# Mutating a nanobody against a phage protein

Target, a phage protein: MAFRDLIDDIDDVVFETLGDSARIEGREEPVLGMFAAPWLQPKLGKLNTGLREPRFEIRVSDSEGLKRGLLVSVDLPALDGGGDYDLLQLEPSGDGLVALILRLRP

Starting nanobody, numbered sequentially along the chain: QVQLVETGGGLVQPGGSLKLSCAASGSISGIDAMGWYRQAPGKQRELVATMWDSGSTYSEDSVKGRFTISRDNAKNTVYLQMNSLKPEDTAVYYCNALRLGDVAEHYWGQGTQVTVSS

The two are predicted to dock like this:
């Protein structure tokens, strides 16, 4: 058994128990995912702005029907990036995940 | 506008092998991933394996090391090589295509039955 195989098993348990939760417009149940916010590098004005936007990575099986403009409400404290976001686009993320690229609503 | 046709399902004994094929046609420009899901009786459909347009692959833990996804770009076809089959692999296997854009759309084939039984 490779170390990566063991990590994959742990990632599934961590995803289910320690993953972030968001409510997405049109879904009755919260969607599990991994939230990342751009607090790391505020100075980068590179052409690849996707690296600068908040994102919520979800399982690819949870992606059907998601579209630009949906409300995504990230269930975290505001200091950790919780709040209401517009879904800007979806991007491949790998490892069975899709990235929801977000923009905070005013 | 994306048509997916699966072939290769059937009845096999435990420990056996099958190879599923899925040919895509129609409006296939912009497909970001193709892959396989399965649904056993009384269970929800689950992801089995995904081939991204980049060539990157993903397989669920329950099939890693036994199932391999591959593709033939000239034929717009993805394959699922299924080895060391177990009774718990018995399911309808569905080909899936994913287009990410303004709306994430999944396209589905009709499914092919795989039965692993003595």
């Amino acid at each position: 058994m490779a170390f990566r195989d063991l990590i994959d098993d742990i990632d599934d348990v961590v995803f289910e128990t320690l993953g972030d939760s968001a409510r997405i417009e049109g879904r009755e149940e919260p969607v599990l995912g991994m939230f990342a916010a751009p607090w790391l590098q505020p100075k980068l004005g590179k052409l690849n702005t996707g690296l600068r936007e908040p994102r919520f990575e979800i399982r690819v099986s949870d992606s059907e029907g998601l579209k630009r403009g949906l409300l995504v409400s990230v269930d975290l404290p505001a200091l950790d990036g919780g709040g209401d976001y517009d879904l800007l686009q979806l991007e491949p993320s790998g490892d069975g995940l899709v990235a929801l690229i977000l923009r905070l609503r005013p | 506008q994306v048509q997916l046709v699966e072939t290769g399902g059937g009845l096999v004994q435990p420990g056996g092998s099958l190879k599923l094929s899925c040919a895509a046609s129609g409006s296939i420009s912009g497909i970001d991933a193709m892959g396989w899901y399965r649904q056993a009786p009384g269970k929800q459909r689950e992801l089995v394996a995904t081939m991204w347009d980049s060539g990157s692959t993903y397989s669920e833990d329950s099939v890693k090391g036994r199932f391999t996804i591959s593709r033939d770009n000239a034929k717009n076809t993805v394959y699922l090589q299924m080895n060391s089959l177990k009774p718990e692999d018995t399911a309808v296997y569905y080909c899936n295509a994913l287009r990410l854009g303004d709306v994430a759309e999944h396209y589905w084939g009709q499914g092919t039955q795989v039965t692993v039984s003595s």

Nothing here was measured: all structures and outcomes are computed predictions.

## 1. p.Trp52Phe/p.Val103Ser

The starting nanobody is the first template, the design each mutant must beat. Its CDR2 residue Trp52 rests on the target's Val60 and Pro92, and its CDR3 residue Val103 on Gly65 and Lys67. The mutant is predicted to bind far less avidly than the template. No reliable pose emerges. Both mutations remove nonpolar surface, so either could be responsible.

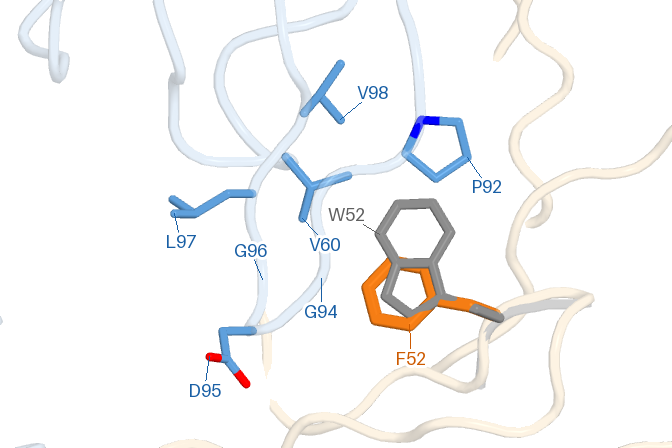
p.Trp52Phe overlaid on the template's pose near target Val60 and Pro92, with the old side chain gray, the new one orange and target residues blue. The close-ups each come from a single predicted structure, whose polar contacts are dashed; some don't hold up in repeat predictions, and the text doesn't count them.

## 2. p.Tyr58Ile/p.Val103Pro

Tyr58 in CDR2 covers the target's Asp95 and Gly96, while Val103 touches Gly65 and Lys67. This form is predicted to perform worse than the template. Ile58 retains only Gly96, and Pro103 only Gly65. New hydrogen bonds from the binder's Asp102 and His106 apparently cannot offset the reduced packing.

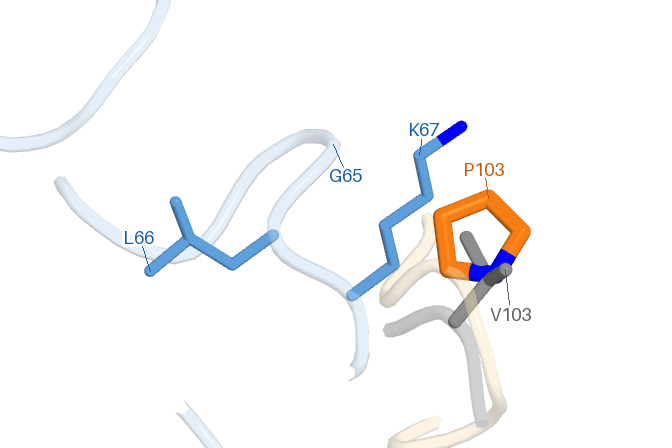
p.Val103Pro beside target Gly65, Leu66 and Lys67.

## 3. p.Tyr58His/p.Leu100Ser

Tyr58 lies on the target's Asp95 and Gly96, and CDR3's Leu100 sits against the strand residues Leu90, Glu91, Pro92 and Val98. In the model, these mutations strongly disfavor binding, leaving the pose uncertain. Small, polar serine would cover that largely hydrophobic patch poorly, though His58 may contribute.

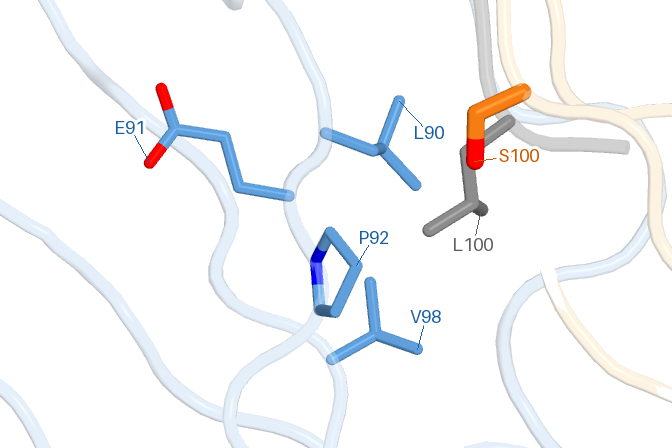
p.Leu100Ser overlaid on the template's pose at target Leu90, Pro92 and Val98.

## 4. p.Leu98Gly/p.Ala104Gly

In CDR3, Leu98 grazes the target's Val60, Ser63 and Val98. Ala104 touches Ser63 and forms backbone hydrogen bonds with Gly65 and Leu66. The predicted effect is highly unfavorable, with no dependable pose. Glycine can still make backbone bonds, but its flexibility may loosen the loop that presents them.

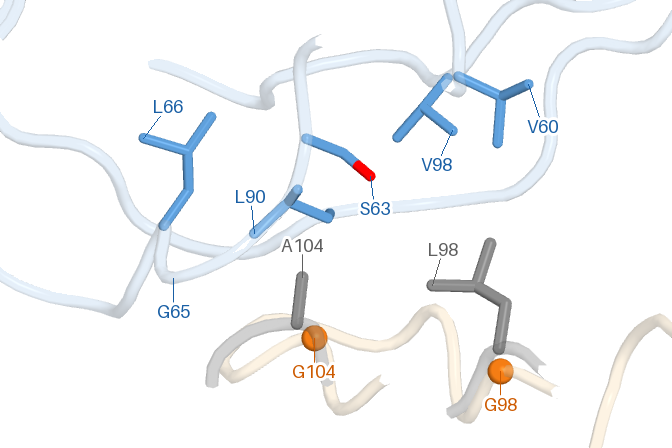
p.Leu98Gly/p.Ala104Gly overlaid on the template's pose near target Val60, Ser63 and Leu66.

## 5. p.His106Asn

His106 in CDR3 hydrogen-bonds to the target's Ser63 and the Val60 backbone, and leans on Glu64. The mutation makes predicted binding weaker, and the pose becomes uncertain. Asparagine is polar too, so the loss suggests that the ring's reach and shape matter.

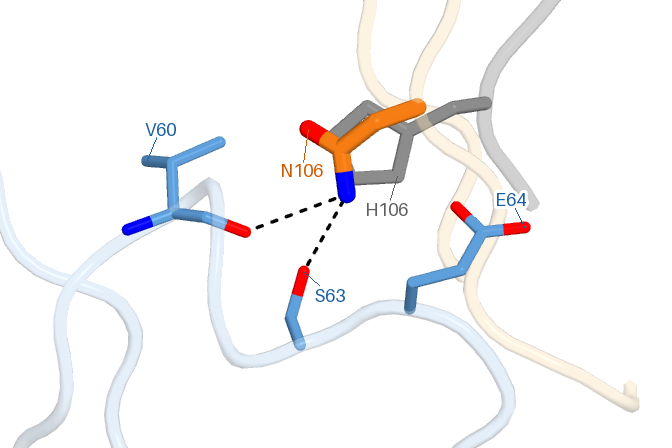
p.His106Asn beside target Val60, Ser63 and Glu64.

## 6. p.Trp52Ile/p.Leu100Gln

The binder's Trp52 and Leu100 both touch the target's Pro92, with Trp52 also on Val60 and Leu100 on Leu90, Glu91 and Val98. The substitutions sharply reduce predicted affinity, and no convincing complex forms. Losing a broad ring and adding a polar amide could each weaken this hydrophobic cluster.

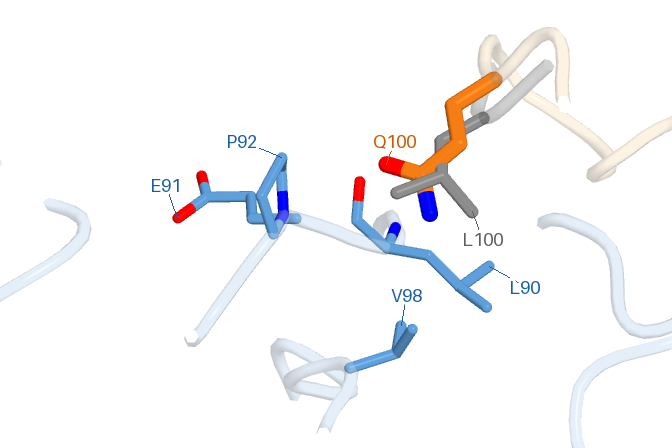
p.Leu100Gln overlaid on the template's pose at target Leu90, Pro92 and Val98.

## 7. p.Trp52Ile/p.Leu100Phe

Trp52 and Leu100, the binder's pair around target Pro92, change again, this time both to hydrophobic residues. The mutant is expected to bind far less avidly than the template. Its placement is unresolved. Hydrophobicity alone seems insufficient, although the two mutations cannot be judged separately.

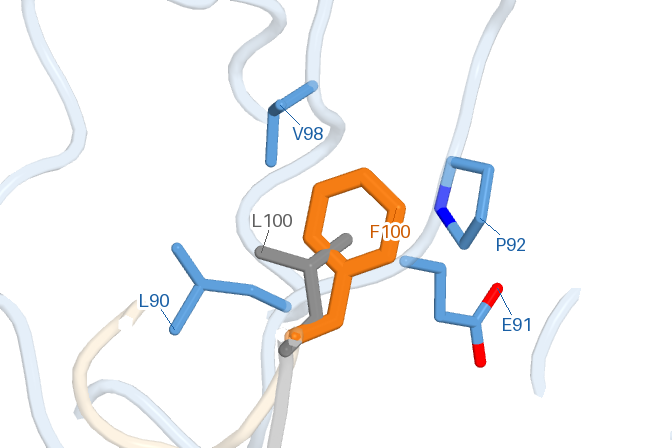
p.Leu100Phe overlaid on the template's pose at target Leu90, Pro92 and Val98.

## 8. p.Tyr58Lys/p.His106Arg

Tyr58 contacts the target's Asp95 and Gly96, and His106 contacts Val60, Ser63 and Glu64. This form performs far worse than the template in the prediction, with no trustworthy pose. Positive charge might seem suited to these acidic surroundings, but arginine may be too long to reproduce histidine's bonds. The share due to Lys58 is unclear.

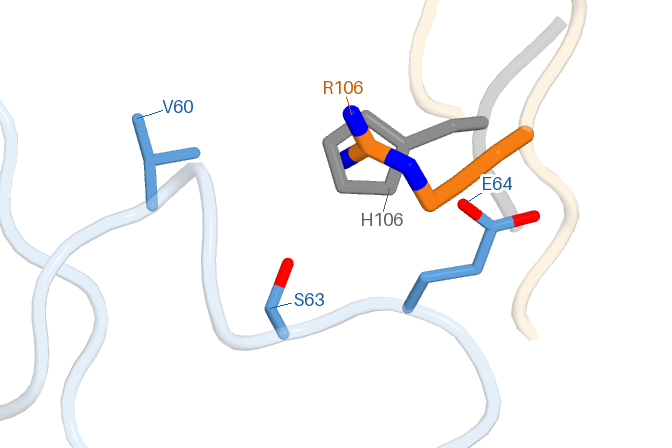
p.His106Arg overlaid on the template's pose near target Val60, Ser63 and Glu64.

## 9. p.Leu100Tyr

Only Leu100 changes, at its seat on the target's Leu90, Glu91, Pro92 and Val98. The mutation strongly disfavors modelled binding, and no settled pose remains. This isolates position 100 as sensitive: the patch probably fits leucine's compact, branched shape better than a long ring with a hydroxyl.

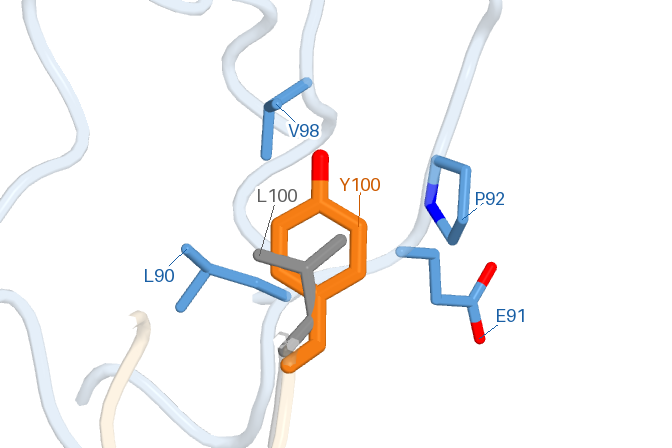
p.Leu100Tyr at target Leu90, Glu91, Pro92 and Val98.

## 10. p.Asp32Ser

Asp32 in CDR1 has no consistent contact with the target. The predicted effect is favorable, and this mutant becomes the template. Ser32 makes no steady contact either, though His106 gains a backbone-mediated hydrogen bond to the target's Glu64. Removing negative charge may help against an acidic target, but the contacts offer no direct explanation.

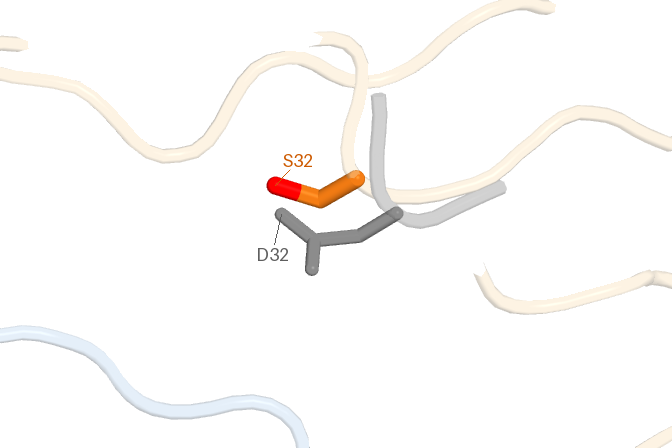
p.Asp32Ser, with no target residue close enough to draw.

## 11. p.Tyr58Trp/p.Leu98Gly

In the new template, Tyr58 still covers the target's Asp95 and Gly96, and Leu98 brushes Val60, Ser63 and Val98. The mutations make predicted binding much weaker, without a credible pose. Both mutants carrying Gly98 fare badly, hinting that leucine supports CDR3, but neither isolates it.

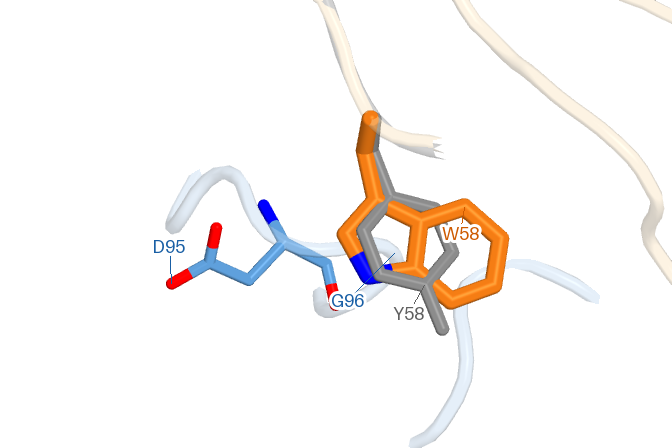
p.Tyr58Trp overlaid on the template's pose near target Asp95 and Gly96.

## 12. p.Tyr58Arg/p.Leu100Thr

Tyr58 meets the target's Asp95 and Gly96, while Leu100 now rests on Leu90 and Pro92. The substitutions greatly reduce computed affinity and leave the pose undefined. Threonine is shorter and more polar than leucine, consistent with the other losses at position 100, though Arg58 may also play a part.

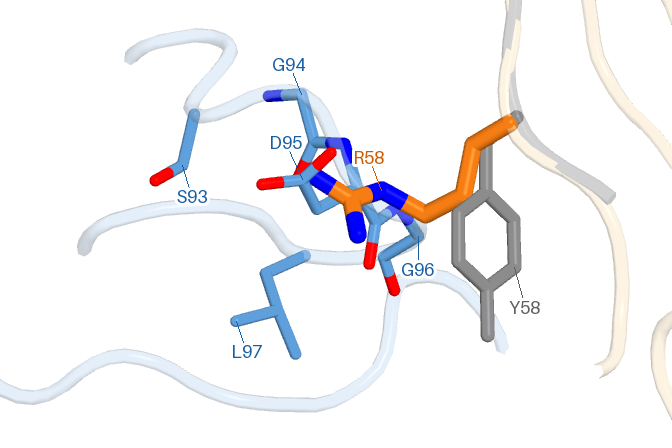
p.Tyr58Arg overlaid on the template's pose along the target loop from Ser93 to Leu97.

## 13. p.Tyr58Gly/p.Asp102Gly

Tyr58 lies over the target's Asp95 and Gly96. Asp102 in CDR3, salt-bridged to Arg68 in the starting design, now only skims Leu66, Lys67 and Arg68. The mutant is predicted to bind far less avidly than the template. No reliable pose is found, perhaps because the target loop loses its cover and the basic residues lose an acidic neighbor.

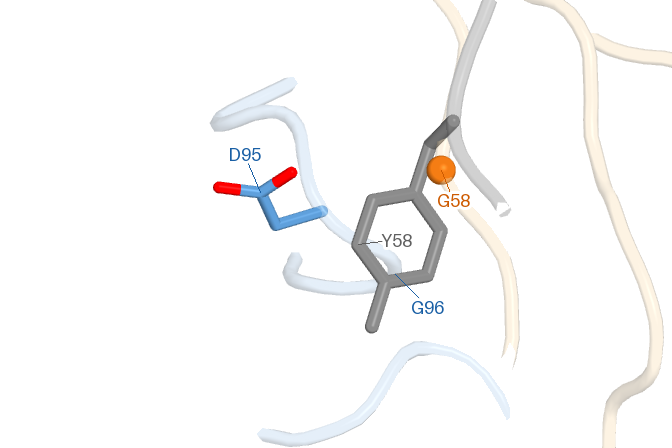
p.Tyr58Gly beside target Asp95 and Gly96.

## 14. p.Asp102Trp/p.His106Leu

Asp102 sits loosely by the target's Lys67 and Arg68, and His106 hydrogen-bonds with Val60, Ser63 and Glu64. This form is predicted to perform far worse than the template, and its pose is doubtful. Both mutations put hydrophobic groups in polar surroundings, and leucine's side chain cannot hydrogen-bond.

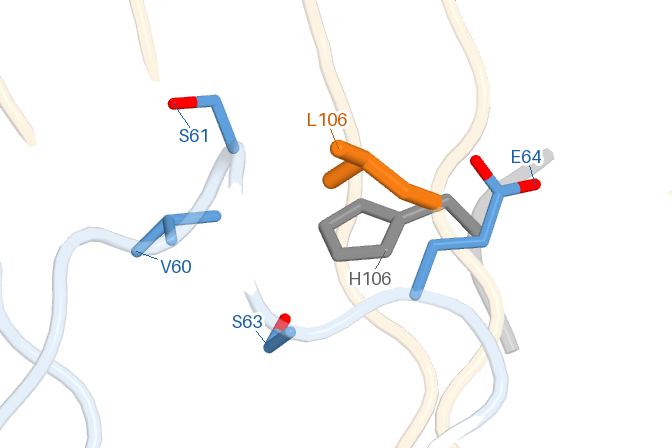
p.His106Leu near target Val60, Ser61, Ser63 and Glu64.

## 15. p.Tyr58Arg/p.Ala104Phe

Tyr58 touches the target's Asp95 and Gly96, while Ala104 tucks against Ser63 and pairs with the backbone of Gly65 and Leu66. The mutations heavily disfavor predicted binding, giving no clear pose. A phenyl ring could push those closely paired backbones apart, but Arg58 clouds the attribution.

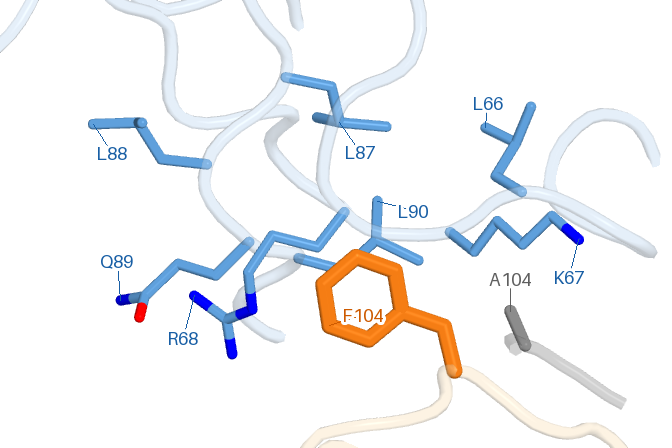
p.Ala104Phe among target Leu66 to Arg68 and Leu87 to Leu90.

## 16. p.Leu98Tyr/p.Val103Asp

Leu98 lightly touches the target's Val60, Ser63 and Val98, and Val103 lies on Gly65 and Lys67. The computed effect is very unfavorable, and the pose is unresolved. Tyrosine may crowd the interface, or aspartate, despite the nearby lysine's charge, may replace nonpolar packing poorly.

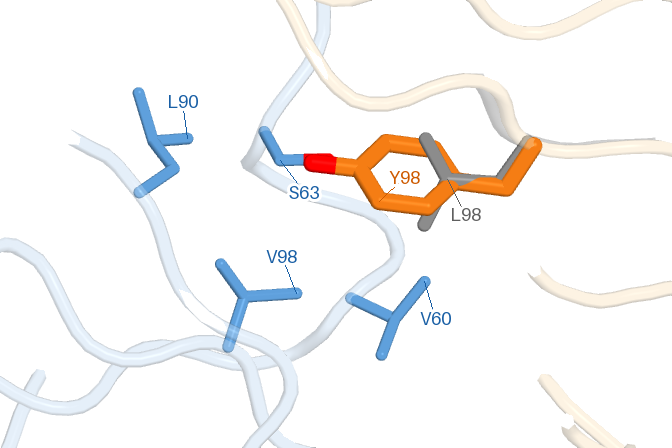
p.Leu98Tyr overlaid on the template's pose near target Val60, Ser63 and Val98.

## 17. p.Trp52Leu/p.Asp102Gln

Trp52 spans the target's Val60, Pro92 and Gly94, while Asp102 borders Leu66, Lys67 and Arg68. The mutations make modelled binding much weaker, with no dependable pose. Every smaller replacement for Trp52 has fared poorly, suggesting that its breadth matters, though each came with a second mutation, here the loss of a charge.

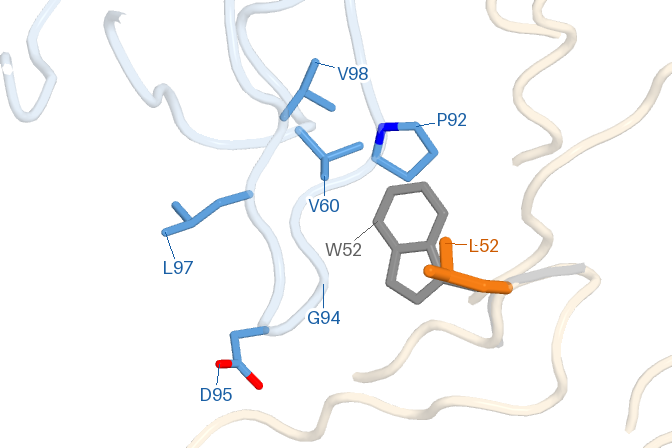
p.Trp52Leu overlaid on the template's pose near target Val60, Pro92 and Gly94.

## 18. p.Thr57Ser/p.Val103Tyr

Thr57 in CDR2 has no lasting target contact, and Val103 rests on the target's Gly65 and Lys67. The substitutions enhance predicted affinity, and both join Ser32 in the template. Ser57 remains out of contact, while Tyr103 lies against Lys67 alone, whose long side chain plausibly suits an aromatic ring.

The binder's Gly101 and Asp102 gain backbone hydrogen bonds with the target's Leu90 and Arg68, respectively, and Trp52 bonds to the Asp95 backbone. Ala104 loses its bond to Gly65, and His106 lets go of Val60. CDR3 seems to settle into a better fit, though neither mutation can take sole credit.

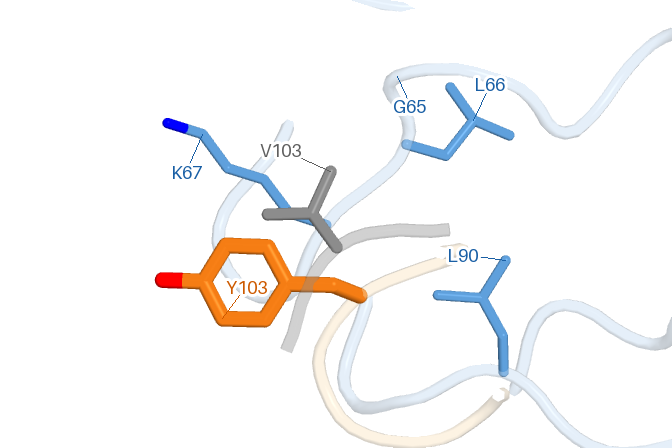
p.Val103Tyr near target Gly65, Leu66, Lys67 and Leu90.

## 19. p.Ser56Tyr/p.Tyr58Lys

In CDR2, Ser56 makes no steady target contact, while Tyr58 covers the target's Asp95 and Gly96. The mutant is predicted to bind more avidly than the template, and both mutations are kept. Tyr56 takes over Asp95 and Gly96 and hydrogen-bonds to the target's Asp9, while Lys58 bonds to the backbone of Ile10. Trp52 trades its Asp95 bond for packing on Gly96.

The mutations appear to cooperate: an aromatic ring still covers the loop, freeing position 58 to reach another part of the target. Every earlier replacement of Tyr58, including lysine in mutant 8, lacked Tyr56 and came with a CDR3 mutation.

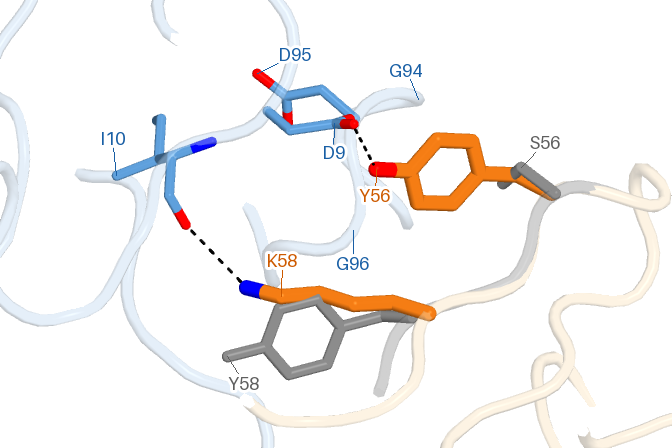
p.Ser56Tyr/p.Tyr58Lys near target Asp9, Ile10, Asp95 and Gly96, with the previous binder overlaid on the new pose.

## What the predictions favor

The best design carries p.Asp32Ser/p.Ser56Tyr/p.Thr57Ser/p.Tyr58Lys/p.Val103Tyr. It is predicted to bind far better than the starting nanobody, with a confidently modelled interface.

Final nanobody: QVQLVETGGGLVQPGGSLKLSCAASGSISGISAMGWYRQAPGKQRELVATMWDSGYSKSEDSVKGRFTISRDNAKNTVYLQMNSLKPEDTAVYYCNALRLGDYAEHYWGQGTQVTVSS

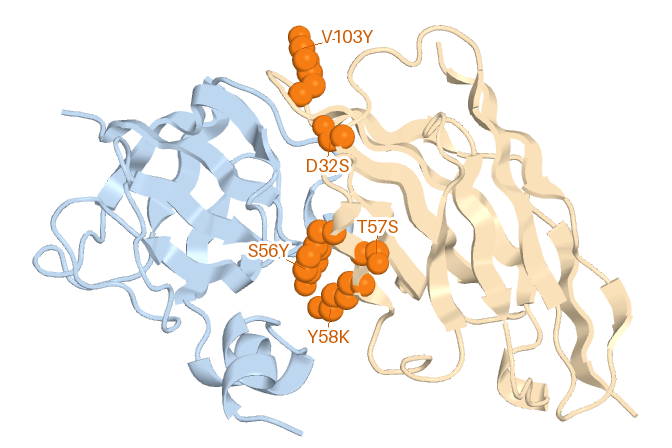
The final complex, with the target pale blue, the binder pale orange and the mutated side chains as orange spheres.

The predictions favor a well-fitted hydrophobic center: the binder's Leu100 on the target's Leu90, Glu91, Pro92 and Val98, and its broad Trp52 on Val60, Pro92, Gly96 and Leu97. Around this, they favor the binder's Tyr56 over target Asp95 and Gly96, Lys58 donating a hydrogen bond to target Ile10, Tyr103 along target Lys67, and uncharged serine at position 32.

CDR3 also holds on through its backbone, with Gly101, Asp102 and a small Ala104 pairing with the target's Leu90, Arg68 and Leu66, respectively. The binder's His106 supplies a polar ring at target Ser63 and Glu64. Salt bridges join its Asp102 to target Arg68 and its framework Arg45 to target Glu64. Framework Glu60 and Asp61 remain near the target's like-charged Asp12, a possible repulsion that no mutant tests.

The clearest changes to avoid are tyrosine at binder position 100 and asparagine at 106, each tested alone. Paired mutations also argue, less firmly, against shrinking Trp52, making position 100 polar, replacing Leu98, Asp102 or Ala104, and leaving the target's Asp95 and Gly96 without an aromatic cover.